# Side-chain changes in a minibinder designed against dihydrofolate reductase

The target is dihydrofolate reductase from Bacteroidales.

Target sequence: MKISIIVAMAENGAIGFRNQLLYHIPEDLKRFKALTIGHTVVMGRNTYLSLPNGALPQRRNIVLSRTIKNITGCDVYVSLEEALHSCSEGEEVFIIGGEKVYRQAIPMVQRIYLTLIKRAPLQADAFFPKISIQQWDMSIKEERDGYSFIQYDRK

Starting binder sequence: MSEAAELARAFFRAFEAKYGSKINPEARKRSKELYEEDLKALEEGEDPEAILNLFALALMAFGDDPELDEIFDRLKKVIESN

Backbone model:
Amino acid sequence: MKISIIVAMAENGAIGFRNQLLYHIPEDLKRFKALTIGHTVVMGRNTYLSLPNGALPQRRNIVLSRTIKNITGCDVYVSLEEALHSCSEGEEVFIIGGEKVYRQAIPMVQRIYLTLIKRAPLQADAFFPKISIQQWDMSIKEERDGYSFIQYDRK
Amino acid sequence: MSEAAELARAFFRAFEAKYGSKINPEARKRSKELYEEDLKALEEGEDPEAILNLFALALMAFGDDPELDEIFDRLKKVIESN
């Protein structure tokens, strides 16, 4: 089993404000779908509640919650550990947010698919932990105007 | 009717026509209610980013649709130029 993070963030680590995306980049939205389709995605309760159309189609949706028991189109677990135990050994599992889930997942993740946005937001209330070059190799970097797609692999 | 509101209606109409039947009925109803709230906010000049977020999440879920992509890009430009 391979555990990966997919995240879009500003240079200061900002990833969200009031449960909304900070940036709306069409190429990034397509990239997210292309990477995650056919795979398992894991998210926190607030990230799930932010999805206006419910579970993401053509992906196994796992939601972490201690309070919600059942969600149509999703598997619900109380912890990240339990959720990961439900996954097959040969699959890639994508952690898609929010901040608490990213923090819990980082010690066990092999790859980070990062969209780095070269513009600080005016306001943010959710942040991604610092990515240390001591622990991560940058294996791919694709420059765009105002953002970059970066792949980090754990050393 | 503002250009932004016309583009938002065009997006939602096209999205519903293509993907509406592929959404769980309860989620589809909630999505329409959010759209109506966000469109009203856009028309009143209050919180125009809300409808961009709603449509971005739709593209993240269903995406790679040239018609929806074009409408989204135009809407984003109109909203951000104000």
């Amino acid at each position: 089993m391979k555990i990966s993070i997919i995240v879009a963030m500003a240079e200061n680590g900002a990833i969200g404000f009031r449960n909304q995306l900070l940036y709306h980049i069409p190429e990034d939205l397509k990239r997210f779908k292309a990477l995650t389709i056919g795979h398992t995605v894991v998210m926190g309760r607030n990230t799930y509640l932010s999805l206006p159309n419910g579970a993401l189609p053509q992906r196994r949706n796992i939601v972490l919650s201690r309070t919600i028991k059942n969600i149509t189109g999703c598997d619900v677990y109380v912890s990240l550990e339990e959720a990961l135990h439900s996954c097959s050994e040969g699959e890639e599992v994508f952690i898609i947010g929010g901040e608490k889930v990213y923090r819990q997942a980082i010690p066990m993740v092999q790859r980070i698919y990062l969209t780095l946005i070269k513009r600080a937001p005016l306001q943010a209330d959710a942040f991604f932990p610092k990515i240390s070059i001591q622990q991560w190799d940058m294996s791919i970097k694709e420059e765009r105007d105002g953002y970059s797609f970066i792949q980090y692999d754990r050393k | 009717m503002s250009e932004a509101a016309e583009l938002a209606r065009a997006f939602f109409r096209a999205f519903e026509a293509k993907y509406g039947s592929k959404i769980n009925p309860e989620a589809r109803k909630r999505s329409k209610e959010l759209y109506e709230e966000d469109l009203k906010a856009l028309e009143e000049g209050e919180d125009p980013e809300a409808i961009l977020n709603l449509f971005a999440l739709a593209l993240m879920a269903f995406g790679d649709d040239p018609e929806l992509d074009e409408i989204f890009d135009r809407l984003k430009k109109v909203i951000e130029s104000n």

All structures and outcomes described here are computed, and none has been measured experimentally.

## Trial 1: Ala58Thr

With Ala58Thr in helix 3 of the binder, the modelled interface improves over the starting design. Alanine only grazes target Asn53, whereas the threonine hydroxyl forms a hydrogen bond with it. This bond probably accounts for the gain, although binder Phe62 loses a backbone hydrogen bond to target Lys33 and binder Phe72 trades target His24 for Leu29. The variant becomes the current lead.

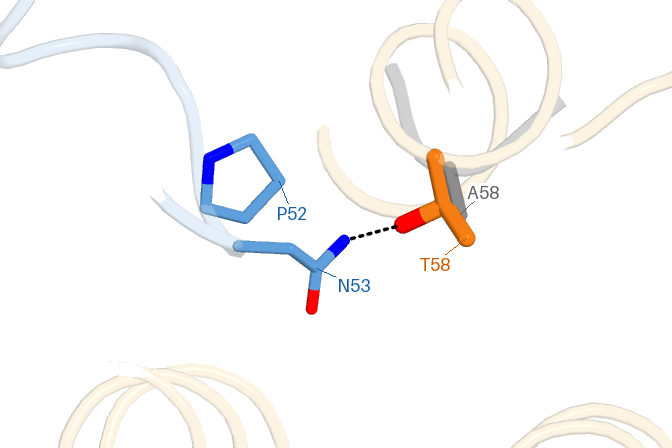
Ala58Thr beside target Pro52 and Asn53, with the old side chain in gray, the new one in orange and target residues in blue. Only one of the repeated predictions is pictured each time, with dashes for its possible hydrogen bonds; the description keeps to bonds found in a majority of the models.

## Trial 2: Ala61Ile

Ala61Ile, also in helix 3, ranks far worse than the current lead. The alanine backbone hydrogen-bonds to target Arg59, but with isoleucine the binder cannot be placed reliably. A branched side chain may not fit where the backbone comes so close to the target.

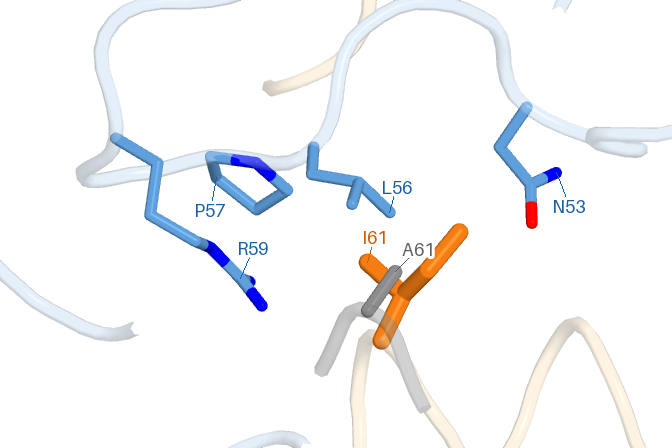
Ala61Ile with target Leu56, Pro57 and Arg59.

## Trial 3: Leu57Ile, Ala61Val, Phe62Leu and Asp73Glu

Combining Leu57Ile, Ala61Val, Phe62Leu and Asp73Glu sends computed binding sharply down, and no dependable complex emerges. In the current lead, Leu57 lies against target Leu21 and Pro52, Phe62 meets target Asn53 and Pro57, and Asp73 in helix 4 skims target Pro26. Valine at 61 echoes the branching of trial 2, but its effect cannot be separated from the rest.

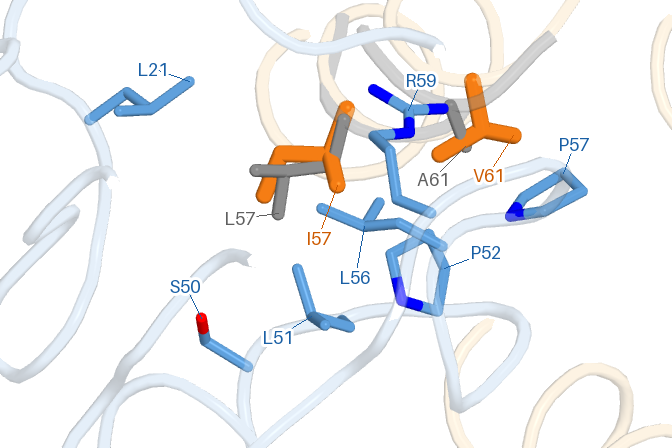
Leu57Ile and Ala61Val near target Leu21, Pro52, Leu56 and Arg59.

## Trial 4: Leu52Asp

The modelled interface deteriorates severely with Leu52Asp. This helix 3 leucine rests against target His24, and the aspartate variant has no reliable binding arrangement. A short, charged group is probably a poor substitute for a nonpolar surface beside the histidine ring.

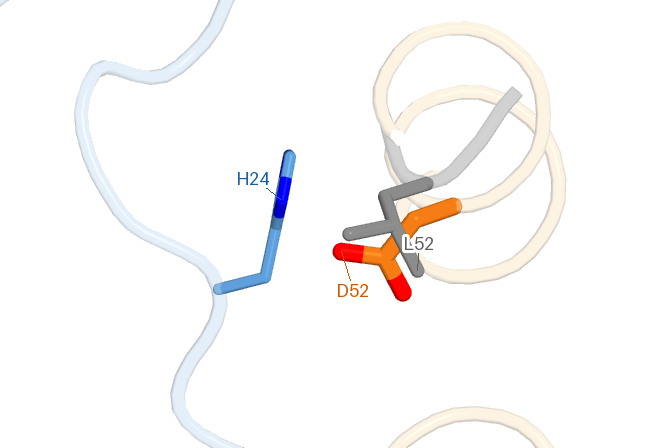
Leu52Asp next to target His24.

## Trial 5: Glu49Ser, Ala56Lys, Phe62Val and Lys76Glu

Together, Glu49Ser, Ala56Lys, Phe62Val and Lys76Glu rank far worse. Lys56 hydrogen-bonds to the backbone of target Leu21 but gives up alanine's contact with target Leu29. Val62 gains a backbone bond to target Lys33 while leaving target Asn53 and Pro57, and neither Ser49 nor Glu76 stays in touch with target His24. The hydrogen bonds from binder Asn53 and Thr58 also disappear. The new contacts apparently fail to offset these losses, though no single change can be blamed.

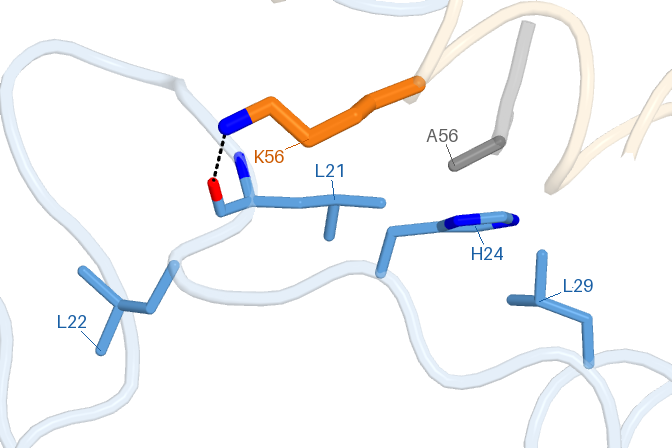
Ala56Lys among target Leu21, His24 and Leu29.

## Trial 6: Leu34Trp, Ala56Tyr, Leu57Met and Phe62Tyr

Computed binding goes down steeply with Leu34Trp, Ala56Tyr, Leu57Met and Phe62Tyr. Trp34 in helix 2 adds target Ser50 to its contact with Pro52, and Tyr56 spreads onto target Leu21 and Ile25, hydrogen-bonding to the latter's backbone. Met57 keeps leucine's partners, while Tyr62 retains only target Pro57. Elsewhere, binder Arg30 and Met60 lose hydrogen bonds and binder Leu52 leaves target His24. The added bulk may keep the helices from seating properly.

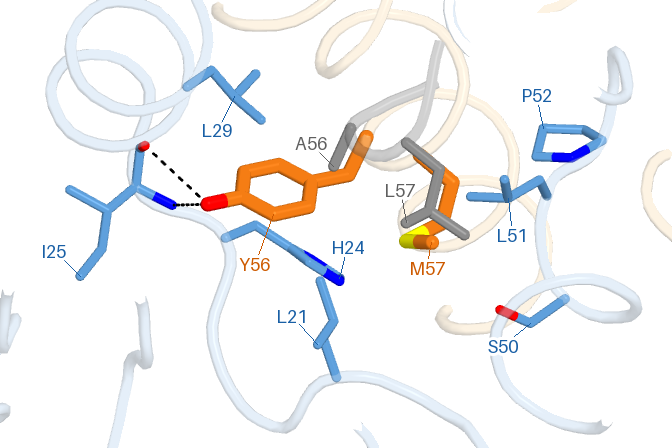
Ala56Tyr and Leu57Met with target Leu21, His24, Ile25, Leu29 and Pro52.

## Trial 7: Leu57Met

On its own, Leu57Met leaves computed binding essentially unchanged. Methionine preserves the contacts with target Leu21 and Pro52 and also reaches target Leu51. A flexible nonpolar chain seems to serve as well as leucine, so this change alone does not explain trial 6. The current lead keeps Leu57.

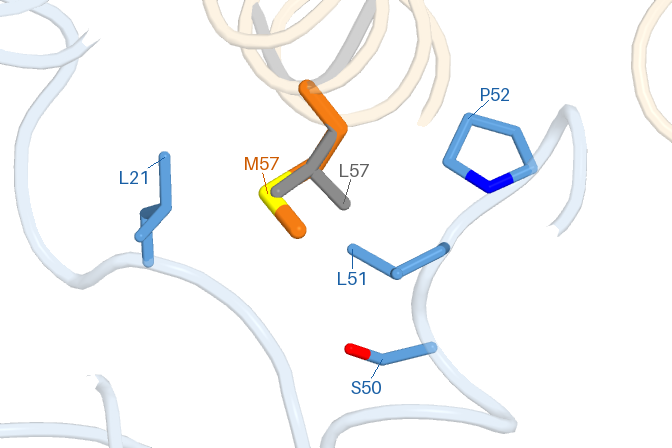
Leu57Met beside target Leu21, Leu51 and Pro52.

## Trial 8: Leu52Phe

The Leu52Phe variant ranks worse. Phenylalanine still meets target His24, but binder Lys76 no longer does, perhaps because the larger ring crowds the site. The penalty is milder than with aspartate, suggesting that both nonpolar character and moderate size matter here.

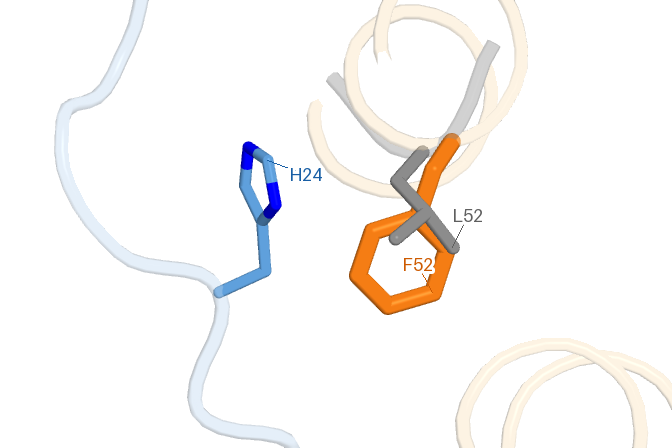
Leu52Phe next to target His24.

## Trial 9: Ala61Leu

Ala61Leu makes the modelled interface deteriorate drastically. In place of a complex with the backbone bond to target Arg59, the prediction gives only an uncertain placement. Leucine branches farther from the backbone than isoleucine yet fares similarly, which points to size as the likely problem.

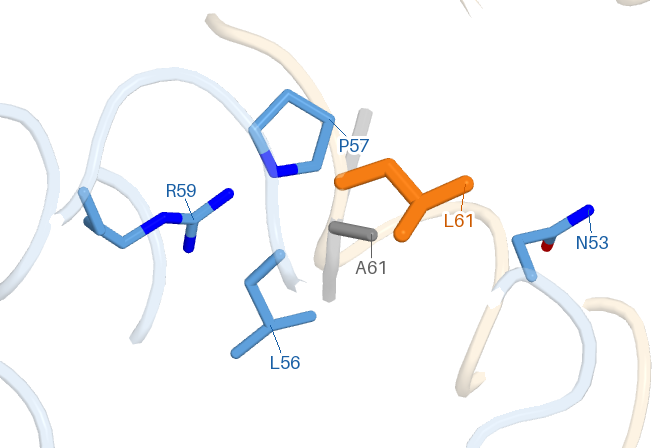
Ala61Leu with target Leu56, Pro57 and Arg59.

## Trial 10: Met60Asp

Met60Asp brings a large drop in computed binding. This helix 3 methionine lies across target Leu29 and Phe32, and its backbone hydrogen-bonds to target Arg59. With aspartate, no credible docking remains, plausibly because a carboxylate can neither cover that hydrophobic patch nor stay hydrated against it.

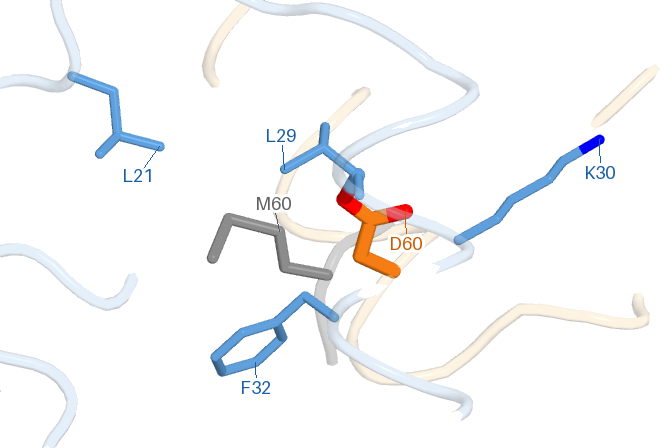
Met60Asp facing target Leu21, Leu29 and Phe32.

## Trial 11: Leu54Arg

With Leu54Arg in helix 3, the design ranks about level with the current lead. Arginine keeps leucine's contact with target Pro52. Nearby gains, including a hydrogen bond from binder Ser31 to the backbone of that proline, come with lost contacts at binder Leu34 and Leu52. Position 54 apparently need not be hydrophobic, but the change is not kept.

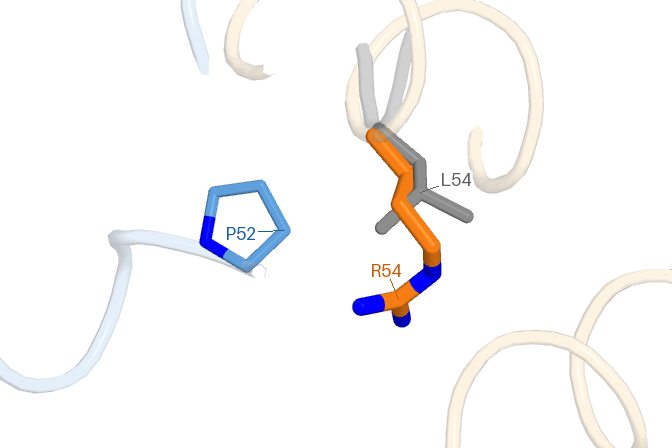
Leu54Arg beside target Pro52.

## Trial 12: Phe72Thr

Computed binding goes down with Phe72Thr in helix 4. The ring spans target Pro26 and Leu29, whereas threonine makes no lasting contact. Binder Leu52 and Ala56 also part from target His24, and binder Asn53 loses its hydrogen bond to the backbone of target Leu21. The phenylalanine may therefore steady this whole side of the interface.

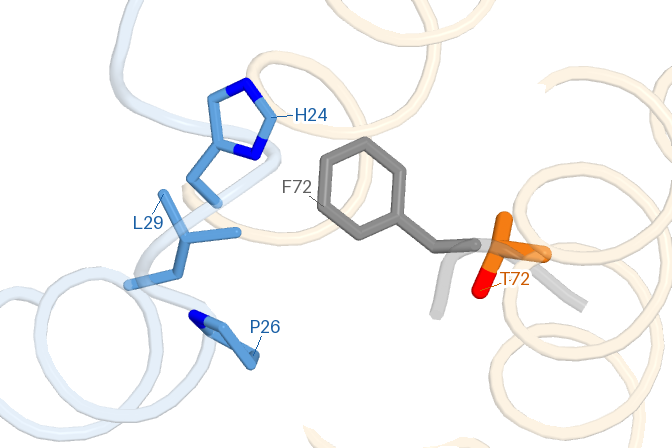
Phe72Thr near target His24, Pro26 and Leu29.

## Trial 13: Leu54Asp

The modelled interface improves greatly with Leu54Asp. Aspartate meets target Pro52 just as leucine does, while binder Arg30 loses a hydrogen bond to the backbone of target Leu49 and binder Phe72 leaves target Pro26. These contacts do not explain the gain. Since arginine is neutral in effect, polarity alone seems insufficient, and short length or negative charge may be what helps. This variant, with Thr58 and Asp54, becomes the current lead.

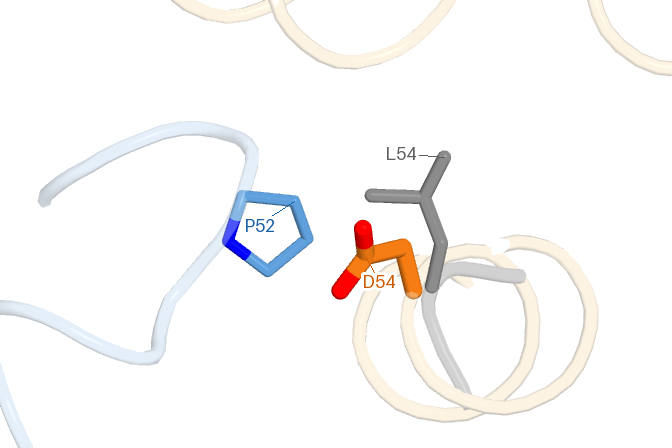
Leu54Asp beside target Pro52.

## Trial 14: Leu57Lys

Leu57Lys makes no appreciable difference to computed binding. The lysine's hydrocarbon stem keeps the contacts with target Leu21 and Pro52, and its amino group hydrogen-bonds to the backbones of target Asn19 and Ser50 and to the serine side chain. Those bonds may merely repay the cost of removing a charge from water. Leucine is retained.

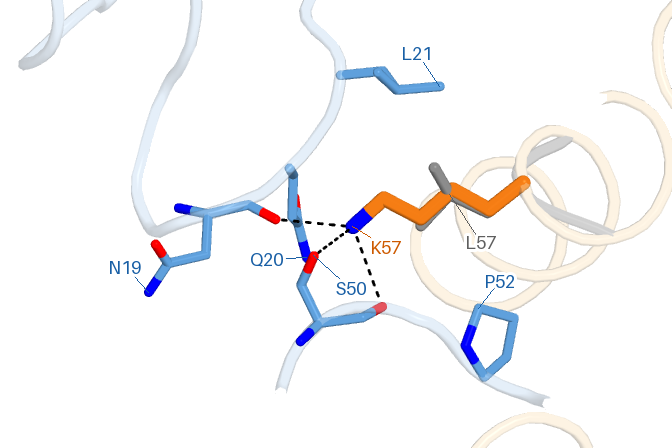
Leu57Lys among target Asn19, Leu21, Ser50 and Pro52.

## Trial 15: Arg30Leu

Arg30Leu, in helix 2, ranks worse than the current lead. The arginine only brushes target Tyr48 and Leu49, and leucine has no persistent partner. So faint a contact hardly explains the decline, although arginine's hydrogen bonds to the target backbone in earlier designs suggest that a long polar chain is useful here.

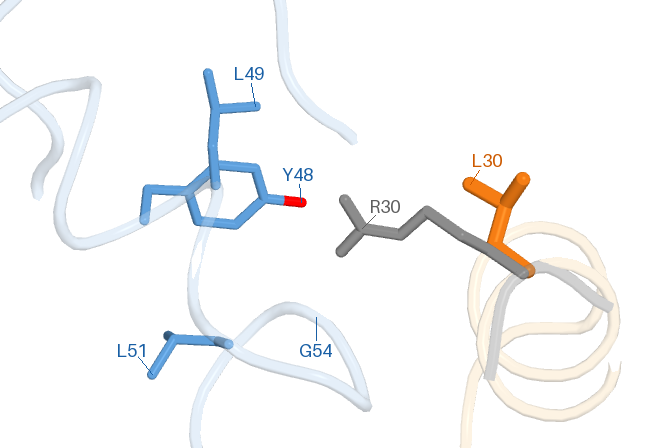
Arg30Leu near target Tyr48 and Leu49.

## Trial 16: Asp54Glu, Phe62Met, Gly63Arg and Phe72Leu

When Asp54Glu, Phe62Met, Gly63Arg and Phe72Leu are combined, the modelled interface deteriorates severely and the binder's position becomes uncertain. The set lengthens the acid beside target Pro52 and removes the rings that meet target Pro57 and Leu29. It also replaces the loop glycine whose backbone hydrogen-bonds to target Lys33, putting a positive charge near that lysine. Any of these could contribute.

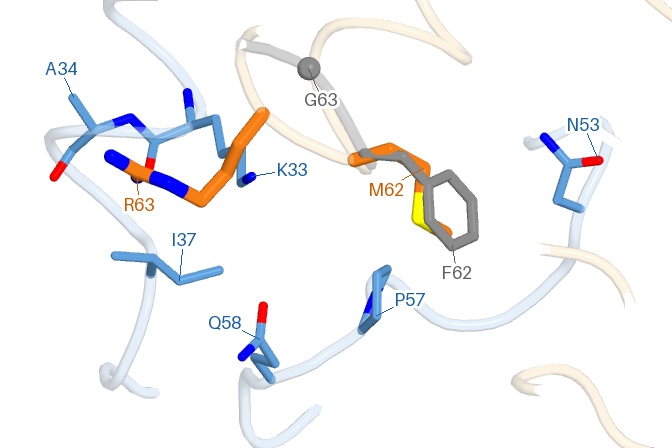
Phe62Met and Gly63Arg, laid onto the earlier design's pose, with target Lys33, Asn53 and Pro57.

## Trial 17: Asn24Glu, Lys29Ala, Phe62Tyr and Lys76Leu

Computed binding goes up with Asn24Glu, Lys29Ala, Phe62Tyr and Lys76Leu. Glu24 keeps the loop's contact with target Thr72, and binder position 29 has no regular partner before or after. Tyr62 stays on target Pro57 but leaves target Asn53. Leu76 meets target Pro26 where lysine met His24, and binder Phe72 returns to that proline. Better nonpolar cover of Pro26 is a plausible cause, but no change is isolated. All four are carried into the current lead.

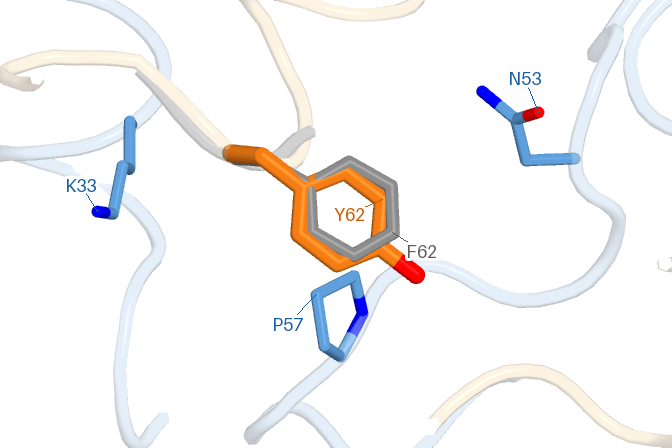
Phe62Tyr with target Lys33, Asn53 and Pro57.

## Trial 18: Asp54Arg, Ala61Leu, Asp69Phe and Phe72Leu

The combination of Asp54Arg, Ala61Leu, Asp69Phe and Phe72Leu ranks far worse. Leu61 keeps the backbone bond to target Arg59 and reaches target Phe32, Pro52 and Leu56, but the binder shifts, possibly to make room. Arg54 scarcely reaches target Pro52, Phe69 cannot form aspartate's salt bridge with target Lys30, and Leu72 loses target Pro26 and Leu29. Binder Leu34, Leu52 and Leu59 also lose contacts. The cost cannot be assigned to any one change.

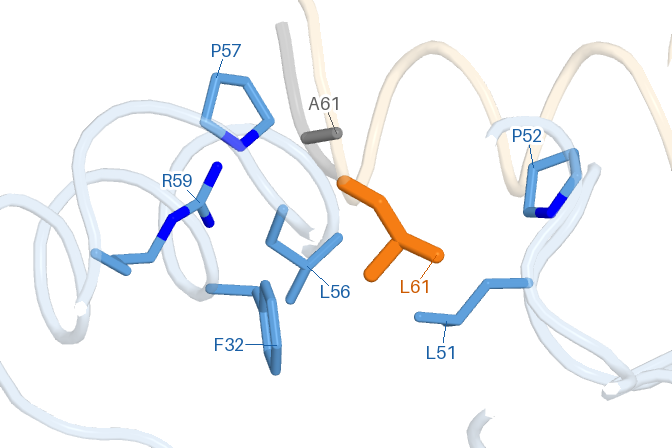
Ala61Leu among target Phe32, Pro52, Leu56 and Arg59.

## The resulting design

The best design is that of trial 17, carrying Asn24Glu, Lys29Ala, Leu54Asp, Ala58Thr, Phe62Tyr and Lys76Leu. It ranks far better than the starting design, and its interface is predicted with confidence.

Final binder sequence: MSEAAELARAFFRAFEAKYGSKIEPEARARSKELYEEDLKALEEGEDPEAILNDFALTLMAYGDDPELDEIFDRLLKVIESN

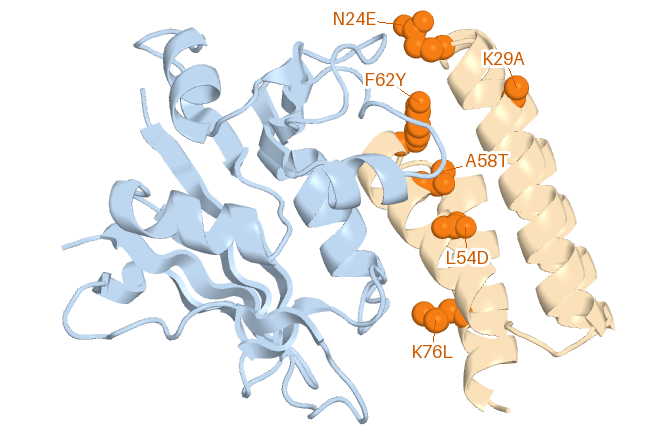
The final complex, with the target in pale blue, the binder in pale orange and side chains that differ from the start as orange spheres.

## What the predictions favor for this target

Helix 3 of the binder carries most of the interface. The predictions favor nonpolar side chains of suitable size: leucine at 52 against target His24, and methionine at 60 over target Leu29 and Phe32. Helix 4 adds phenylalanine at 72 across target Pro26 and Leu29. Leu76 and Tyr62 are compatible with a good design, though neither is tested alone.

Beside target Pro52 and Asn53, short polar residues are favored, with aspartate at binder position 54 and threonine at 58. Position 57 accepts leucine, methionine or lysine, each able to lie against target Leu21 and Pro52, and arginine is preferred to leucine at 30. The best design also retains hydrogen bonds from binder Ser31, Asn53 and the backbones of Met60, Ala61 and Gly63, along with the salt bridge from binder Asp69 to target Lys30.

The predictions argue against enlarging binder Ala61, placing aspartate at 52 or 60, putting phenylalanine at 52, or shrinking Phe72. Large residues at 56 also look risky, although that evidence comes only from combined changes. Added contacts do not by themselves raise predicted binding, particularly when established ones are lost.